# Nanobody variants against a Methylocystis TfoX N-terminal domain-containing protein

Target sequence: MASDPALVERLRSILANHPHVEARRMFGGVCFTLNGNMCVGVHNKNLILRVGETRAEELLTREGVMPMDLTGKVMKGRATILPEAIRTDAQLTSYTQFAVDFVETLSPK

Starting nanobody, numbered sequentially along the chain: QLQLQESGPGLVKPSETLSLTCTVSGGSDGERYVLWGWIRQPPGKGLEWIGHISSSGYPRYNPSLENRVTISVDTSKNQFSLKLSSVTAADTAVYYCARKEPYYGGNVGLRIKYRGQGTLVTVSS

Modelled complex:
């Protein structure tokens, strides 16, 4: 079991009214897609964001933010948010919105 | 073999600007998400984080210093810099430049992996 159910349910609540969001079980966790593109995910207790390279570089200067590394290499344009940076729903919503904003610029799949 | 070396004046007058440069040598390891930082240790006290900057130029500063601090990066020269304005005797310290990298061991986080030898800066008339 590679995803925290509590964090998944917090994300479902935040994204409940967003059109075209779907949750999927992925290898190692749960993923929410927007228009068919990976947007946010949960791996263990961590929030995974797809935010693009420019936003990822800024986010990585923040406390509680790490590069996403699932294969021994850093995945560009993505960021891992540790539990201490998303303790409140306001924090979780703020980080999730960065990913929503980026993924909405991508072509639907 | 990555090496960091601080340079700059060791004596700065009160109210003036402290200016240091860190020169990075010894190649690269391909990690794109690293932070270039400055820390200091006043005499008889612990280490204090001043701030850091990404290679693309996104800075973040210690809130207690942010009104007086600027960190810049010049990737063409493999250098990054610190300017601390309006110094007082309280800014006397050994200043270190550092490179922070992701650490995925027990306590996950960004941690200093490489640090310069340090340079003493004294603020005095």
């Amino acid at each position: 079991m590679a995803s925290d159910p509590a964090l998944v349910e917090r994300l479902r609540s935040i994204l409940a009214n967003h059109p075209h969001v779907e949750a999927r079980r992925m290898f190692g966790g749960v993923c929410f897609t927007l228009n068919g593109n990976m947007c946010v995910g949960v791996h263990n207790k961590n929030l995974i964001l797809r935010v693009g390279e420019t936003r990822a570089e800024e986010l990585l200067t923040r406390e509680g933010v790490m590069p996403m590394d699932l294969t021994g290499k850093v995945m560009k344009g993505r960021a891992t948010i540790l539990p201490e940076a998303i303790r409140t729903d306001a924090q979780l919503t703020s980080y999730t919105q960065f990913a929503v904003d980026f993924v909405e610029t991508l072509s639907p799949k | 073999q990555l090496q960091l070396q601080e340079s700059g004046p060791g004596l700065v007058k009160p109210s003036e600007t402290l200016s240091l440069t860190c020169t990075v040598s010894g190649g690269s390891d391909g990690e794109r998400y690293v932070l270039w930082g400055w820390i200091r240790q006043p005499p008889g006290k612990g280490l204090e984080w001043i701030g850091h900057i990404s290679s693309s130029g996104y800075p973040r500063y210690n809130p207690s210093l942010e009104n007086r601090v600027t960190i810049s990066v010049d990737t063409s020269k493999n250098q990054f810099s610190l300017k601390l304005s309006s110094v007082t005797a309280a800014d006397t310290a050994v200043y270190y430049c550092a490179r922070k990298e992701p650490y995925y061991g027990g306590n996950v986080g960004l941690r200093i992996k490489y640090r310069g030898q340090g340079t003493l800066v004294t603020v005095s008339s």

All structures and binding outcomes described here were computed rather than measured.

## The CDR2 and CDR3 loops

With R60H+Y104N in place, the target was predicted to be engaged far worse than by the starting design, which remained the incumbent. In CDR2, Arg60 had formed a salt bridge with target Glu58 and hydrogen bonds with Thr61. In CDR3, Tyr104 had rested against target Met66 and hydrogen-bonded to the Pro67 backbone. The shorter replacements may have fallen short of these partners, but the mutant could not be placed reliably.

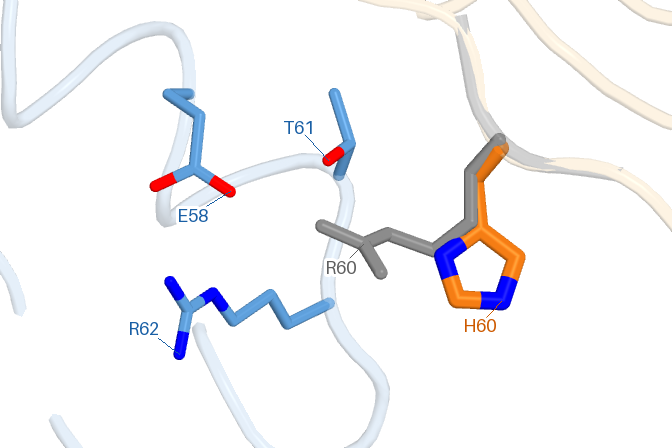
R60H is overlaid on the earlier pose, with the old side chain gray, the new one orange, and target Glu58, Thr61 and Arg62 blue. These views use one predicted model apiece and draw its polar contacts as dashes; the discussion ignores those that don't recur across predictions.

If Y58F+P102Y were adopted, the target was expected to be held more tightly, so this mutant became the incumbent. Binder Phe58 kept the tyrosine's packing against target Glu57 and Glu58 and added Thr54. Whereas binder Pro102 had met only target Pro67, Tyr102 also reached Leu60 and Met66 and hydrogen-bonded to the Leu60 backbone. Broader nonpolar coverage plausibly outweighed the loss of binder Tyr33's contact with target Glu57, although neither swap was tested alone.

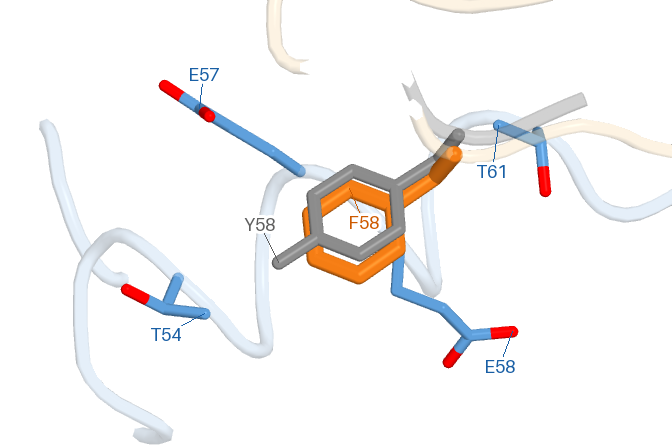
Y58F is shown with target Thr54, Glu57, Glu58 and Thr61.

What G30S+S56R+Y103F produced was tighter predicted binding, and all three swaps were carried forward. Binder Ser56 had hydrogen-bonded to target Glu57; Arg56 lay against it and formed a salt bridge, suiting this acidic helix. Binder position 30, in CDR1, still had no stable contact, and position 103 still only grazed target Met66. The new charge pair was the likeliest contributor, but was not isolated.

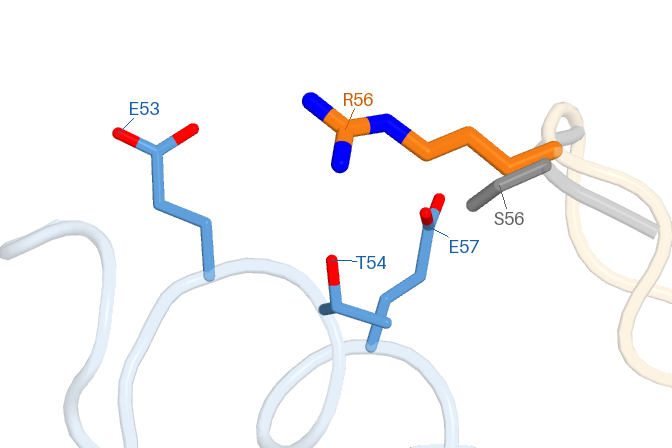
S56R is shown with target Glu53, Thr54 and Glu57.

With F58N+R60Y, modelled engagement was far poorer than the incumbent's, and the pair was discarded. The swaps removed the CDR2 ring that covered target Glu57 and Glu58, along with the positive charge that paired with Glu58. No dependable complex emerged, so loss of grip on this helix remained an inference.

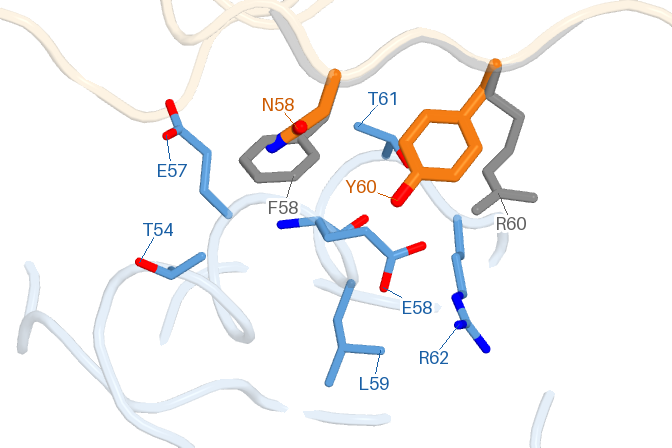
F58N+R60Y is overlaid on the earlier pose near target Glu57, Glu58, Thr61 and Arg62.

Were H52E+R60W adopted, the computed hold would be far weaker, so the incumbent stood. Binder His52 and Arg60 had both hydrogen-bonded to the backbone of target Thr61. Glutamate normally cannot donate such a bond, and tryptophan lacks arginine's charge and flexibility. Either could have mattered, but the mutant's binding geometry was unresolved.

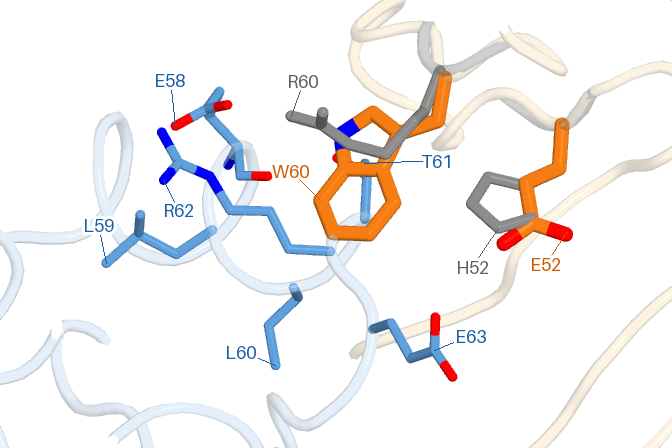
H52E+R60W is overlaid on the earlier pose near target Glu58, Thr61 and Arg62.

## CDR3 and the target loop around Met66

Y104Q+G109Y produced far weaker predicted binding and was not kept. In the incumbent, Tyr104 lay against target Met66 and Asp69 and bonded to the Pro67 backbone, whereas Gln104 merely brushed target Leu70. Binder Gly109 had skimmed target Met66, and the much larger tyrosine found no lasting partner. A new hydrogen bond from binder Tyr102 to the target Val65 backbone apparently did not compensate.

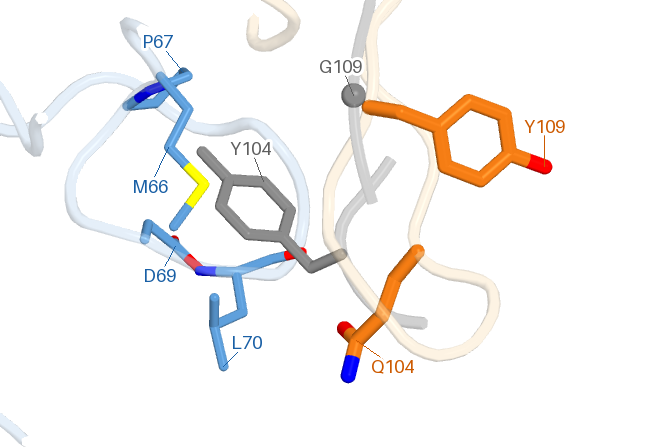
Y104Q+G109Y is shown with target Met66, Pro67, Asp69 and Leu70.

With Y102E+L110I in place, predicted engagement fell far below that of the incumbent, which was retained. Binder Tyr102 had covered target Leu60, Met66 and Pro67, while binder Leu110 had no persistent contact. A carboxylate would probably be costly to bury against that nonpolar patch, though the model was too uncertain to show this.

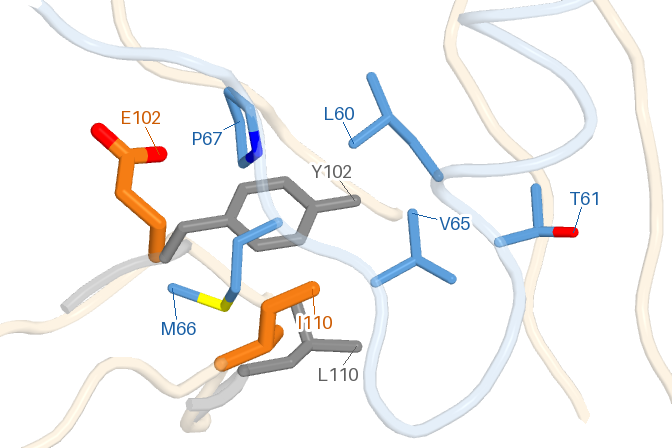
Y102E+L110I is overlaid on the earlier pose near target Leu60, Met66 and Pro67.

Adopting Y102F+Y104F was expected to tighten the hold on the target, and this mutant became the incumbent. Both binder residues lost their hydrogen bonds to the target backbone. Phe102 nevertheless still covered target Leu60, Met66 and Pro67, and Phe104 sat against target Met66, Pro67 and Asp69. Binder His52 gained packing with target Thr61, while binder Val108 lost target Leu82. The rings therefore seemed to matter more than the hydroxyls, which must shed water to enter an interface.

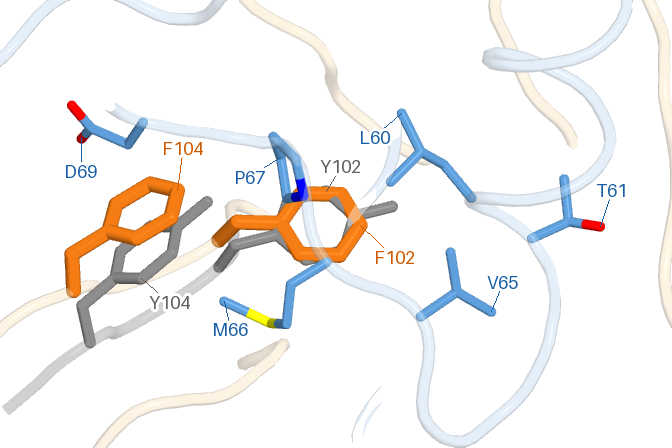
Y102F+Y104F is shown with target Leu60, Met66, Pro67 and Asp69.

## The acidic helix and its adjoining loop

What H52G+S55F produced was far weaker computed binding, and neither CDR2 swap was kept. Glycine removed the histidine that had packed against and hydrogen-bonded to target Thr61. Phenylalanine added bulk where binder Ser55 had only grazed target Glu57. Without a trustworthy complex, lost contact could not be distinguished from crowding.

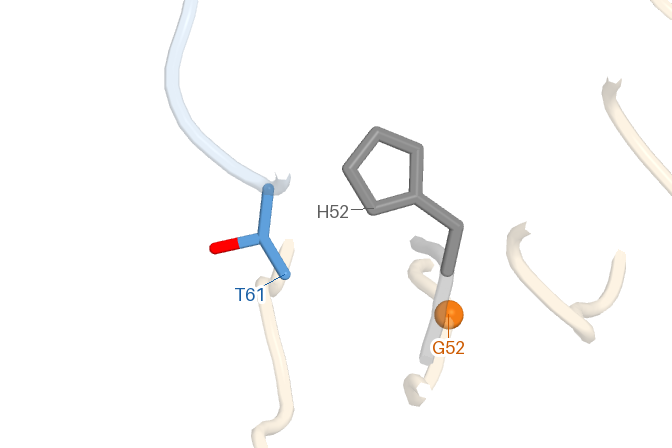
H52G is shown with target Thr61.

With R56S+F104G, the target was predicted to be engaged less well than by the incumbent, which stayed. In the incumbent's model, Arg56 formed salt bridges with target Glu53 and Glu57 and a hydrogen bond with Thr54; serine offered only a hydrogen bond to Glu57. Binder Gly104 kept none of the ring's packing against the target loop. Thinner contact at both sites probably explained the decline.

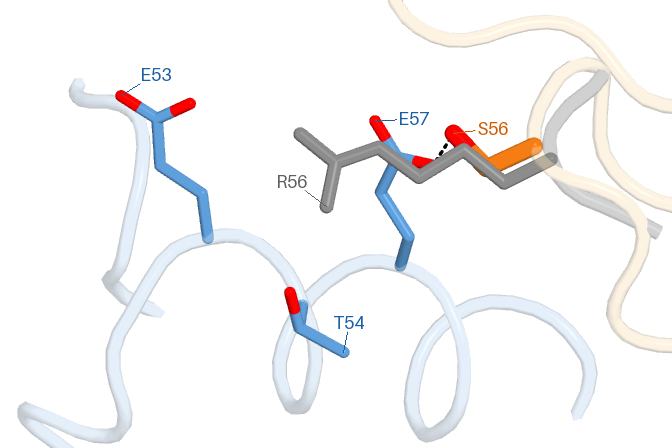
R56S is shown with target Glu53, Thr54 and Glu57.

Had R60A+F102V+F104K been adopted, the modelled hold would have been far weaker. Alanine could not reproduce arginine's polar bonds to target Glu58 and Thr61. In CDR3, a smaller valine and a charged lysine replaced the rings over target Met66 and Pro67. The mutant had no credible placement, and the three effects could not be separated.

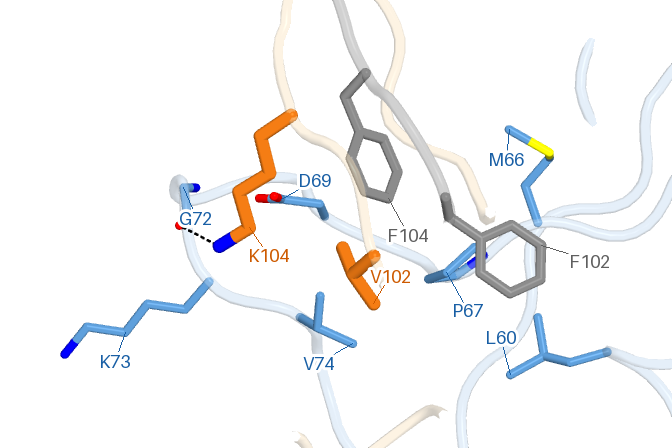
F102V+F104K is shown with target Leu60, Met66, Pro67 and Asp69.

R56S+R60H+F104G gave far weaker predicted binding and was set aside. Binder Ser56 and Gly104 behaved as in R56S+F104G, so the steeper decline pointed to R60H. His60 still touched target Thr61, but lacked the hydrogen bonds to it, the Glu58 salt bridge and the packing against Arg62. In this background, arginine's reach and polar tip appeared worth its proximity to the like-charged target Arg62.

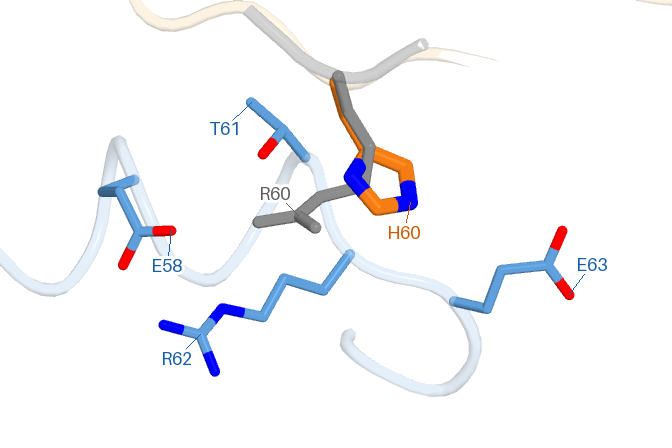
R60H is shown with target Glu58, Thr61, Arg62 and Glu63.

## Contact positions and their neighbours

With V108I+G109S in CDR3, computed engagement was worse than the incumbent's, and the pair was dropped. Ile108 met target Met66 as valine had, while Ser109 lost glycine's marginal contact with it. Binder Phe104 also came away from Met66, and binder Tyr33 from target Pro67, suggesting that the added bulk disturbed nearby packing.

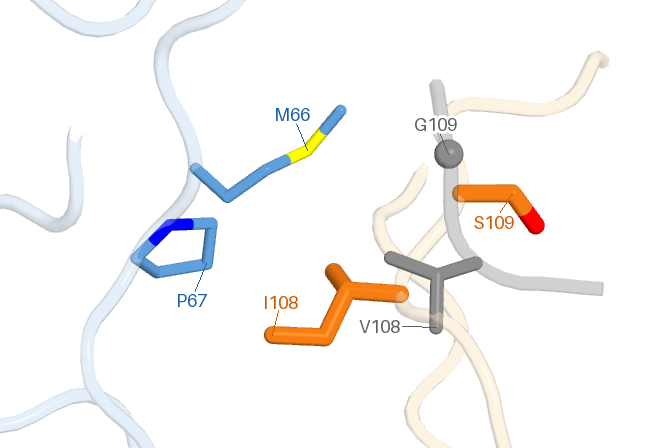
V108I+G109S is shown with target Met66 and Pro67.

If F58N+F103W were adopted, the target was expected to be held more weakly, so the incumbent remained. Binder Asn58 retained contact with target Glu58 but not Thr54 or Glu57, and binder Trp103 still only brushed target Met66. Elsewhere, binder Ser54, Arg56 and Val108 lost contacts with target Glu57, Thr54 and Met66, respectively. As with F58N+R60Y, the result was consistent with a ring at position 58 helping to seat CDR2.

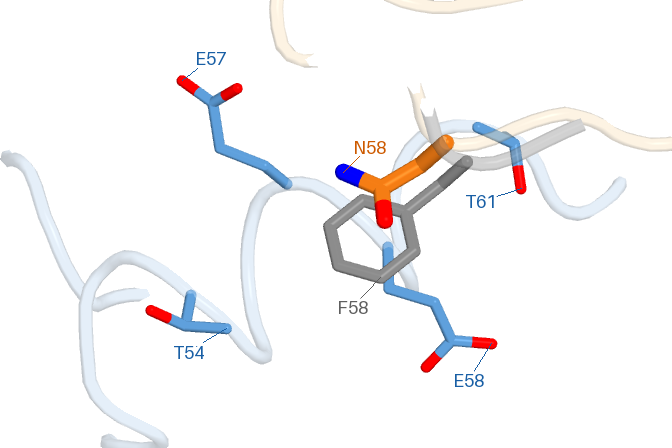
F58N is shown with target Thr54, Glu57, Glu58 and Thr61.

What H52E+S55I produced was far weaker modelled binding, and it was not carried forward. Binder His52, the partner of target Thr61, gave way to a negative charge near an acidic helix, while a branched side chain replaced binder Ser55 beside target Glu57. No reliable structure was obtained. Every replacement of His52 fared badly, suggesting that it mattered, although each came with another swap.

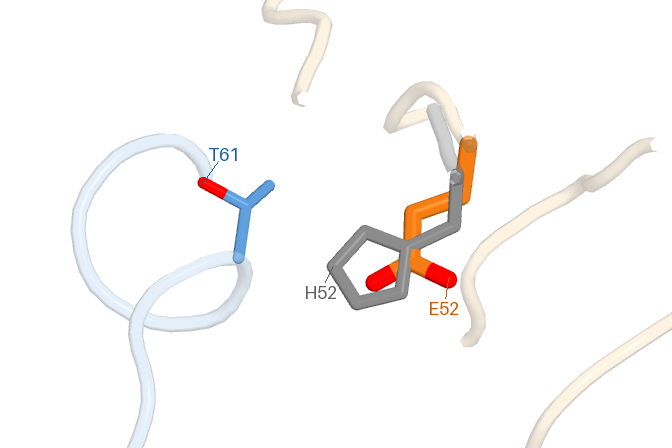
H52E is shown with target Thr61.

With F58P+P59I in place, predicted engagement was far worse, and the incumbent was kept. Binder Phe58 had spanned target Thr54, Glu57 and Glu58, whereas binder Pro59 had scarcely reached target Thr61. Shifting the proline by one position removed the aromatic ring and may have distorted the CDR2 backbone, but the mutant's placement was uncertain.

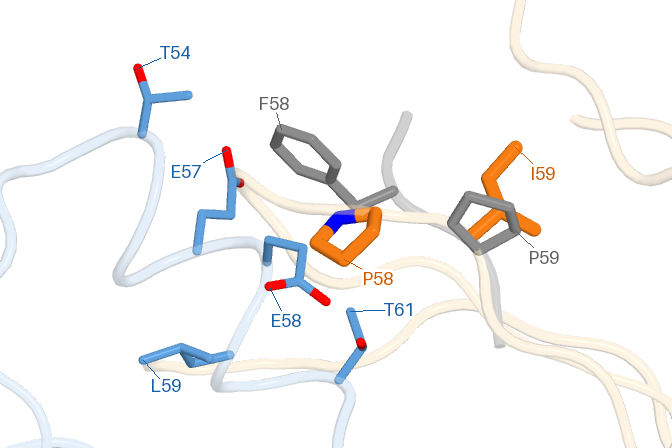
F58P+P59I is overlaid on the earlier pose near target Thr54, Glu57, Glu58 and Thr61.

Adopting D29I+F103Y was predicted to strengthen the hold, and both swaps were kept. Binder position 29, in CDR1, had no stable contact before or after, and the restored Tyr103 only skimmed target Met66, so direct contacts did not explain the gain. Nearby, binder Arg32 formed new salt bridges with target Glu53 and Glu57, while approaching the like-charged Lys76. Binder Arg56 lost its bridge to target Glu53, and binder Tyr33 and Ser54 lost packing with target Pro67 and Glu57, respectively. Removing Asp29 may have freed Arg32 to face the helix, but that swap was not tested alone.

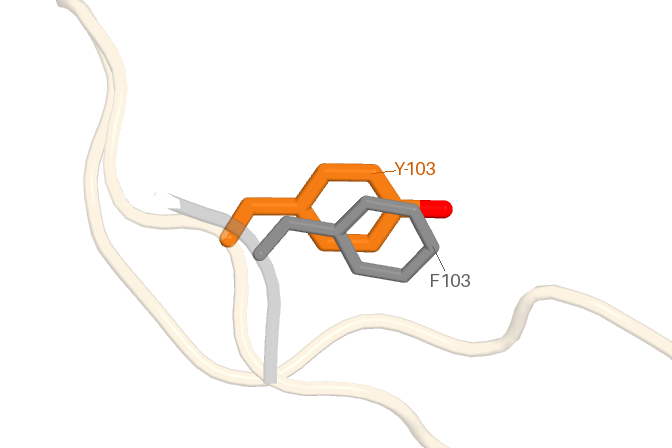
F103Y is shown with no target residue close enough to be drawn.

## The interface as a whole

This last mutant was the best overall, with a confidently modelled interface and far better predicted binding than the start. It differed from the starting design by D29I+G30S+S56R+Y58F+P102F+Y104F.

Final sequence: QLQLQESGPGLVKPSETLSLTCTVSGGSISERYVLWGWIRQPPGKGLEWIGHISSRGFPRYNPSLENRVTISVDTSKNQFSLKLSSVTAADTAVYYCARKEFYFGGNVGLRIKYRGQGTLVTVSS

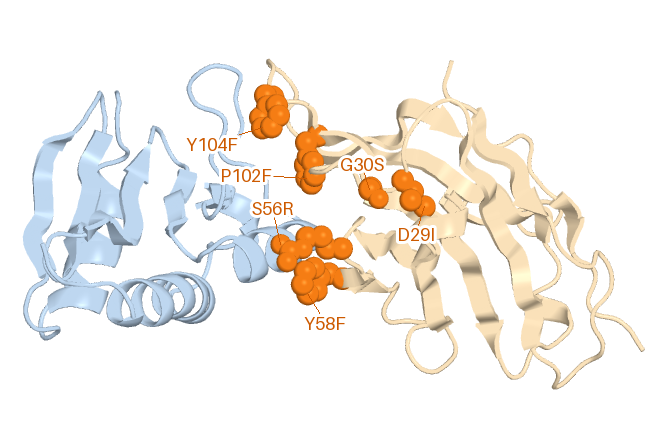
The final complex is shown with the target pale blue, the binder pale orange, and side chains that differ from the start as orange spheres.

Along the target's acidic helix, the predictions favored long, positively charged side chains beside an aromatic ring: binder Arg32 and Arg56 at the patch formed by target Glu53 and Glu57, and binder Phe58 against target Glu57 and Glu58. Around target Thr61, they favored retaining binder His52 and Arg60 as hydrogen-bonding partners, with Leu35 packed alongside. Arg60 kept that role in the final model even without its salt bridge to target Glu58.

Over target Leu60, Met66 and Pro67, the predictions favored nonpolar rings, with phenylalanine at both binder positions 102 and 104 the best combination tried. Binder Tyr33 and Val108 extended this packing to target Val74 and Leu82, respectively.

The predictions disfavored replacing binder His52 or Arg60, removing the aromatic ring at 58, putting small, charged or amide side chains in place of the rings at 102 and 104, and adding bulk at 55, 108 or 109. Because the swaps were made in combination, most of these preferences were inferred from patterns across mutants.